Designing a helical minibinder against an XRE family regulator

The site on this XRE family transcriptional regulator from Lachnospiraceae posed a mixed chemical problem. Its exposed hydrophobic side chains lay among lysines, arginines, acids and serines, so a binder had to cover greasy patches without stranding the polar groups beside them. All structures and binding effects described here were computed, and however plausible, they remain predictions.

Target sequence: MVGKMPEFKDMLKYFRIKEGLSQSELAEKLGMSASRISMYEVGKREPDFESEEKIADFFNTDLNTLRGRDVETNSNKISDPDIRRIQRAREKMSEQEKSKMMKILEASFDDYFGDDFIDEDND

Starting binder, 71 residues: KKSKKSSLSSLSSEEKFMIFINANNFANELILKYAAAAVGEEGDEEEEEEAIVELQDASDKIMRRLLKALQ

A model of the two together, with the target as the first chain:
Amino acid sequence: MVGKMPEFKDMLKYFRIKEGLSQSELAEKLGMSASRISMYEVGKREPDFESEEKIADFFNTDLNTLRGRDVETNSNKISDPDIRRIQRAREKMSEQEKSKMMKILEASFDDYFGDDFIDEDND
Amino acid sequence: KKSKKSSLSSLSSEEKFMIFINANNFANELILKYAAAAVGEEGDEEEEEEAIVELQDASDKIMRRLLKALQ
């Protein structure tokens, strides 16, 4: 699955679940219907500017963050221009080319990729 | 001897976030596809939206467990 940049629908779902709210609970707090929140989160509807501002204010964030354009907290690498450029290049690559790129990165930046693979070891 | 980790806690914050985003995007694609299929061409928009809400309730439970596991 190709990594996608976050969009408003993704950020809305993320913030809501992070706060431990159901769609109905969030809708009640925002003065909106639960169906409206549901349609926002699946991407079937988009909020108007006033609704976006209400949502951003509720989560104590700004519109760029809510829109997935400037996500800096636990996702700083996603907004990194170099990471986005790499993602775009990967979209143009075959699976063999993607594998070659990772081998080059691992060989060149061993300390950051290393052999830190994850497996279970039962002592 | 160092224990190897298979837990999600070894992932960076960026990796955890992207896992959540990708899983949510995949779930949304399935939800839209199956809601449309469930109501068929004779279904109207209101019926499709009701199906989406029901499928999102199920997806919501999964996504909450995923986020908790990623923390």
């Amino acid at each position: 699955m190709v990594g996608k940049m976050p969009e408003f629908k993704d950020m809305l779902k993320y913030f809501r679940i992070k706060e431990g709210l159901s769609q109905s609970e969030l809708a009640e707090k925002l003065g909106m219907s639960a169906s409206r929140i549901s349609m926002y989160e699946v991407g079937k509807r988009e909020p108007d500017f006033e609704s976006e501002e209400k949502i951003a204010d509720f989560f104590n964030t700004d519109l760029n963050t809510l829109r997935g354009r400037d996500v800096e907290t636990n996702s700083n690498k996603i907004s990194d221009p170099d990471i986005r450029r790499i993602q775009r290049a990967r979209e143009k690559m075959s699976e063999q080319e993607k594998s070659k790129m990772m081998k080059i990165l691992e060989a060149s930046f061993d300390d950051y990729f290393g052999d830190d693979f994850i497996d279970e070891d039962n002592d | 001897k160092k224990s190897k980790k298979s837990s999600l806690s070894s992932l960076s914050s960026e990796e955890k976030f992207m896992i959540f985003i990708n899983a949510n995007n995949f779930a949304n694609e399935l939800i839209l596809k199956y809601a449309a299929a469930a109501v068929g061409e004779e279904g109207d928009e209101e019926e499709e939206e009701e199906a989406i809400v029901e499928l999102q309730d199920a997806s919501d439970k999964i996504m909450r467990r995923l986020l908790k596991a990623l923390q």

Two binder helices formed the interface. The first lay against target P6, M11, Y14 and V42, and the second ran from target M39 past S38 to I17. Each candidate was compared with the baseline, the best design up to that point. Residues below belong to the binder unless marked as the target's.

With V53M, on the second helix, the modelled interface improved. Valine had only grazed target S35, S38 and M39, whereas methionine settled against target A34, S35 and S38, its longer, flexible chain probably spanning a gap. Q56 also gained a hydrogen bond to target Q23, and D60 a salt bridge to target K13. This became the baseline.

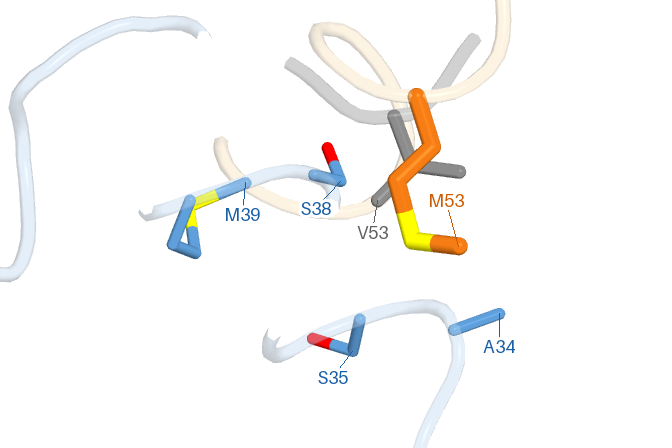
V53M beside target A34, S35, S38 and M39, with the old side chain gray, the new one orange and target residues blue. Here and below, any dashes link polar atoms that lie close in one sampled model; some don't hold up in repeat predictions, and the text doesn't count them.

L32F/Q56V was predicted to be strongly deleterious and was dropped. On the first helix, phenylalanine touched target V42 and K44 just as leucine had. Q56, on the second, had hydrogen-bonded to target Q23 and to the side chain and backbone of target S38, while valine merely rested against target Q23. Losing the amide was the likelier cause, although neither replacement was tested alone.

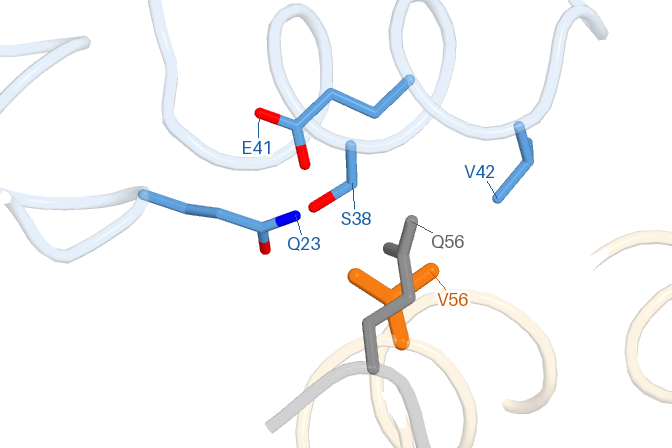
Q56V with target Q23, S38, E41 and V42.

N22D, on the first helix, was predicted to be neutral. Asparagine's hydrogen bond to the backbone of target K4 gave way to a glancing contact. The pose shifted, bringing F26 and I62 against target L105, which may have offset the loss. The baseline stayed as it was.

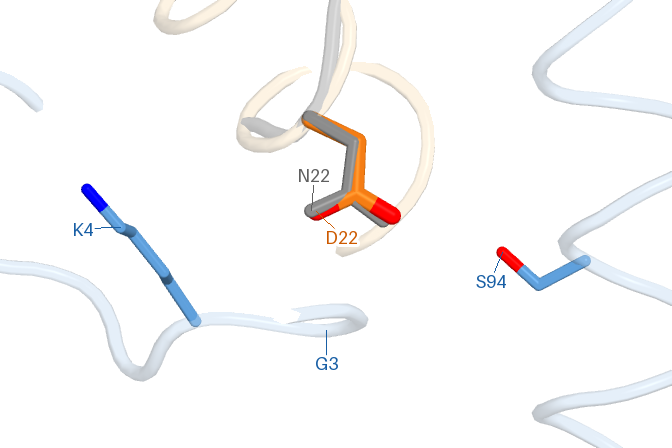
N22D with target G3, K4 and S94, the old binder laid onto the new pose.

The modelled interface improved with R64F/A69L, late in the second helix, and both were kept. R64 had touched target I17 and hydrogen-bonded to the backbone of target L21, but its positive charge sat near target R16. Phenylalanine retained the hydrophobic contact and presumably relieved the repulsion. Position 69 had no steady target contact before or after, so its contribution was unknown.

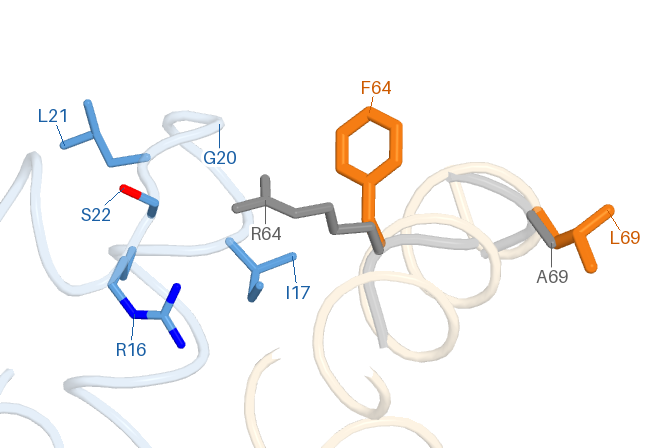
R64F/A69L with target R16, I17, G20, L21 and S22.

Under E14D/I21L/I52K the modelled interface deteriorated sharply, and the candidate was discarded. Neither acid at position 14 engaged the target, and L21 kept the contact with target D10 while adding P6. I52, however, had nestled among target M39, V42 and K44, and lysine held none of them. Neighboring contacts from L32 and E49 also vanished. A charge probably suited this largely hydrophobic patch poorly.

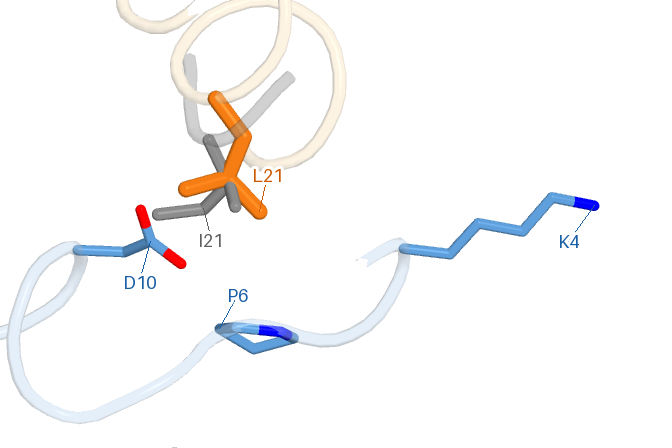
I21L with target K4, P6 and D10.

F20G/Q56R was predicted to be severely deleterious and was not kept. No reliable pose emerged, so the new contacts could not be read. Glycine removed a ring that had covered target Y14 and I17, and it tends to destabilize helices, while arginine displaced the hydrogen-bonding glutamine. Either could have been responsible.

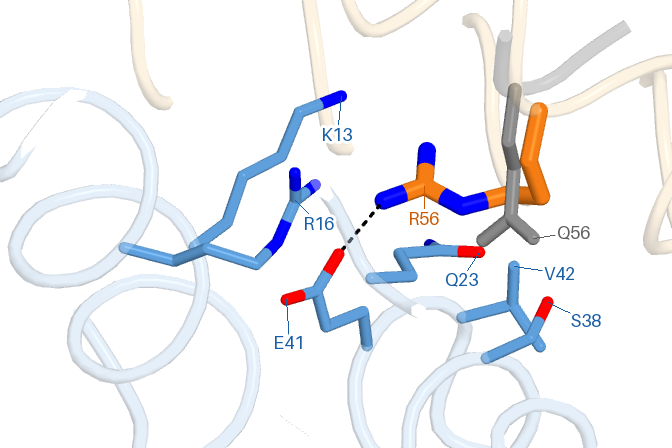
Q56R with target K13, R16, Q23, S38, E41 and V42.

E14Y/D57K was predicted to be beneficial and became the baseline. Where glutamate had made no steady contact, Y14 lay against target V71 and E72 and formed a backbone hydrogen bond with target S75. Next to it, S13 gained a hydrogen bond to target N76. Position 57 stayed clear of the target, which suggested that the gain came from extending the first helix's footprint.

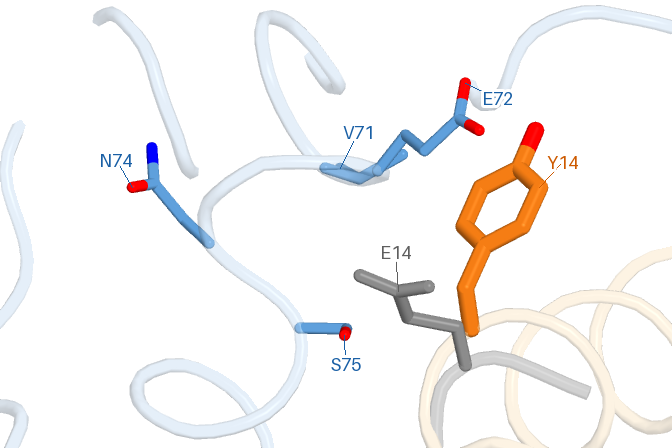
E14Y with target V71, E72, N74 and S75.

N24S left the modelled interface essentially unchanged and was not adopted. Serine, like asparagine, touched and hydrogen-bonded to target K13, so either small polar group seemed adequate here. Elsewhere, N25 gained a hydrogen bond to target D10 and D60 lost its salt bridge to target K13.

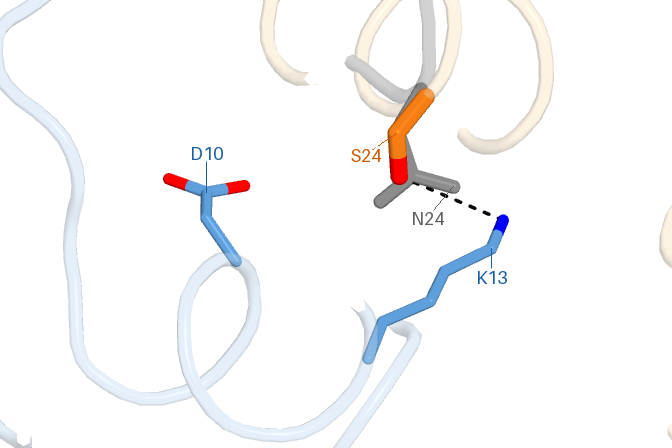
N24S with target D10 and K13.

The modelled interface deteriorated greatly with N28A/D60L, which was rejected. Alanine still touched target V42 but could not reproduce the hydrogen bond from N28 to the backbone of target E41. D60 had formed salt bridges with target K13 and R16, whereas leucine made no steady contact, and the pose shifted. Each helix had lost a polar anchor, and the two effects could not be separated.

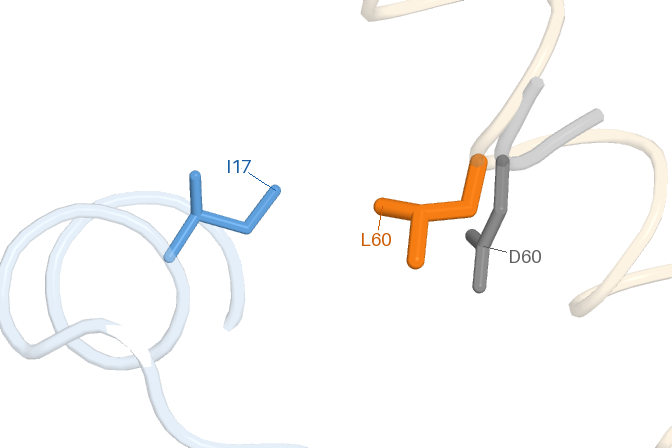
D60L with target I17, the old binder laid onto the new pose.

F26E/I31D was predicted to be highly deleterious and was set aside. Neither original residue had a steady target contact in the baseline, and of the new ones only E26 brushed target A107, in a different pose. Direct contacts did not explain the result. Two acids in place of hydrophobic residues may have disturbed the first helix or the binder's own packing.

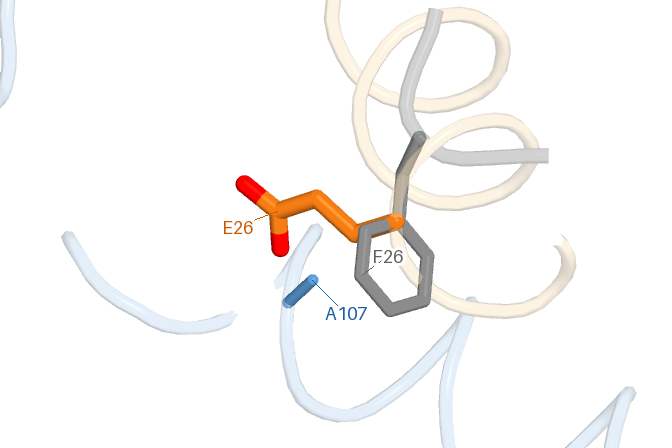
F26E with target A107, the old binder laid onto the new pose.

Y14E/M53V restored two starting residues, and the modelled interface deteriorated markedly. Glutamate gave up the contacts with target V71, E72 and S75, and valine again fell short of snug contact around target S35 and S38. This agreed with the earlier gains, though it did not apportion the loss. Y14 and M53 stayed.

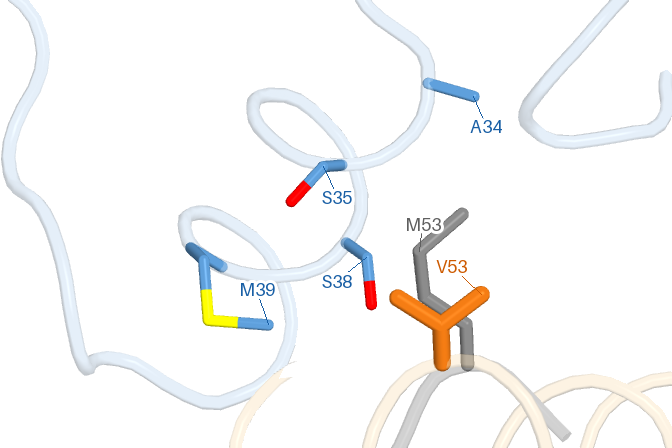
M53V with target A34, S35, S38 and M39.

For S13P the predicted effect was neutral, and serine was retained. Proline touched target N76 but lost serine's hydrogen bond to it and the contact with target S75. That bond therefore appeared dispensable, and proline may have been tolerated because it sat near the start of the helix.

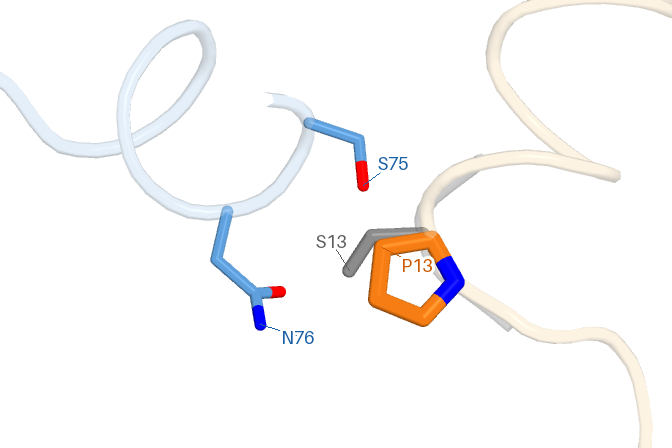
S13P with target S75 and N76.

E29K/Q56R was predicted to be strongly deleterious and was not carried forward. Position 29 made no steady contact in either form. R56 kept a hydrogen bond to target S38 and gained a salt bridge with target E41, but it lost the bonds to target Q23 and the S38 backbone and brought positive charge near target K13 and R16. The new ion pair apparently could not compensate, although an indirect effect of K29 remained possible.

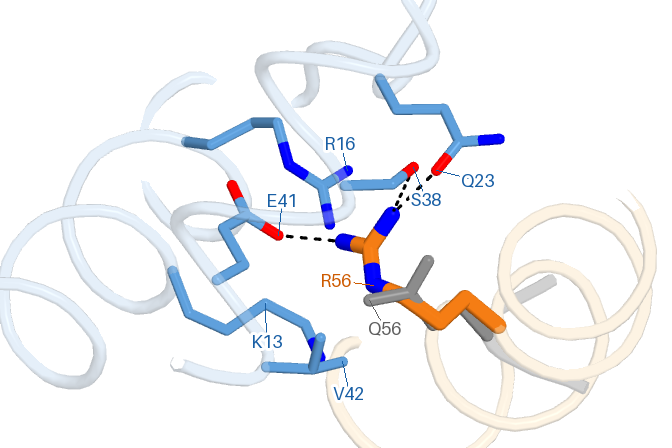
Q56R with target K13, R16, Q23, S38, E41 and V42.

With F17L/Q56F the modelled interface deteriorated steeply, and the baseline held. Leucine retained target M11, Y14 and V71 but lost P6 and I78. F56 touched only target V42, with no hydrogen bonds, and I52 lost its contacts with target V42 and K44. Suspicion again fell on the missing glutamine.

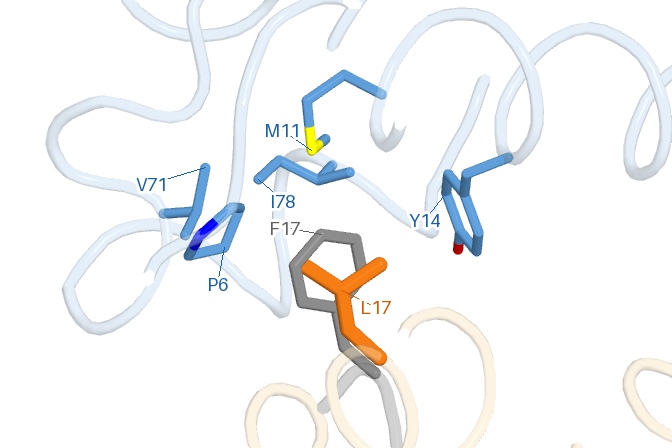
F17L with target P6, M11, Y14, V71 and I78.

F17M/N25R/E49D was predicted to be beneficial, and all three replacements entered the baseline. M17 touched the same target residues that leucine had, suggesting that the smaller footprint was affordable. R25 traded asparagine's hydrogen bond to target K9 for a salt bridge with target D10 and hydrogen bonds to the backbone of target K4 and M5. D49 stayed against target M39 and exchanged a hydrogen bond to target S35 for a salt bridge with target K44. The new charge pairs offered a plausible explanation, but no replacement was isolated.

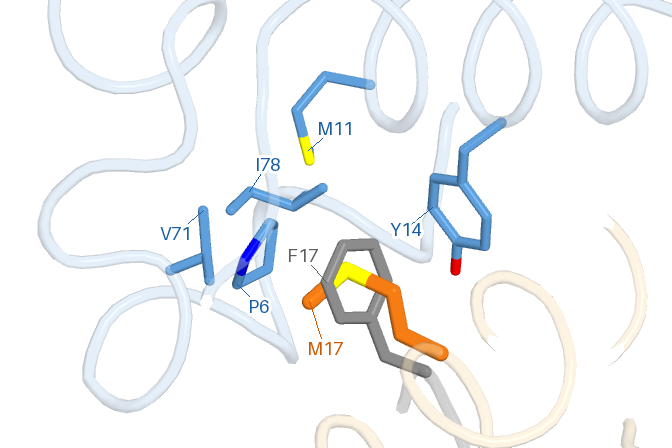
F17M with target P6, M11, Y14, V71 and I78.

S13N made no appreciable difference to the modelled interface and was left out. Asparagine preserved the contact with target S75 and the hydrogen bond to target N76, consistent with a permissive position at the edge of the site.

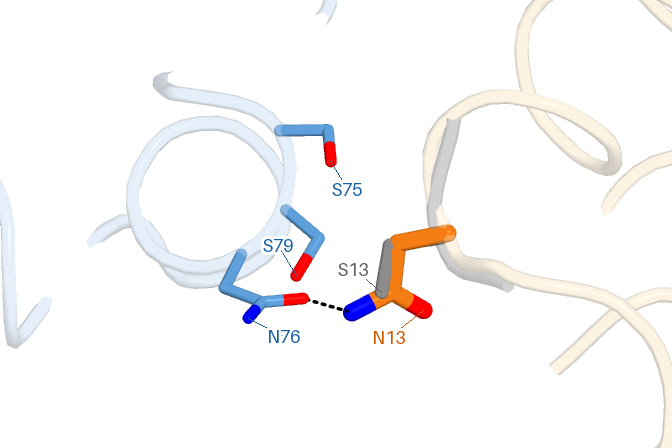
S13N with target S75, N76 and S79.

The best design therefore carried E14Y/F17M/N25R/E49D/V53M/D57K/R64F/A69L. Its interface was confidently modelled and was predicted to be far better than the starting one.

Final binder: KKSKKSSLSSLSSYEKMMIFINANRFANELILKYAAAAVGEEGDEEEEDEAIMELQKASDKIMFRLLKLLQ

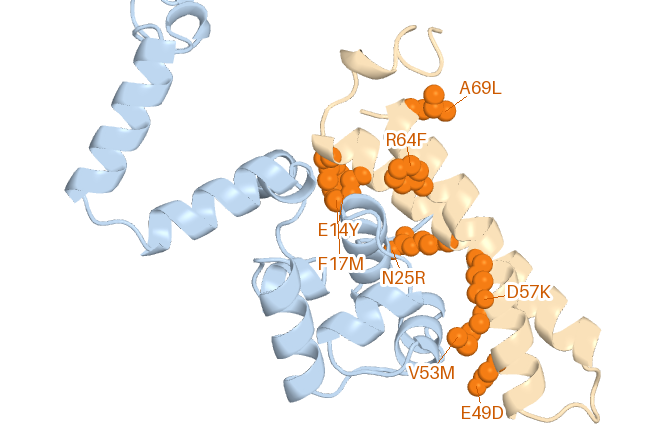
The final complex, with the target pale blue, the binder pale orange and side chains that differ from the start as orange spheres.

Overall, the predictions favored hydrophobic coverage along both helices: tyrosine at 14 against target V71 and E72, methionine or phenylalanine at 17 against target M11 and Y14, F20 and F64 against target I17, I52 against target M39 and V42, and methionine at 53 reaching target A34, S35 and S38. Among polar contacts, they favored Q56 bonding to target Q23 and S38, N28 bonding to the target E41 backbone, R25 facing target D10, D49 facing target K44, and D60 facing target K13 and R16. Positions 13, 22 and 24 tolerated the replacements tried.

The predictions argued against replacing Q56, placing positive charge near target R16, putting lysine at 52 or glycine at 20, and introducing acids at 26 and 31. Of the beneficial replacements only V53M was tested alone, and every deleterious candidate carried several, so most of these preferences remained inferences.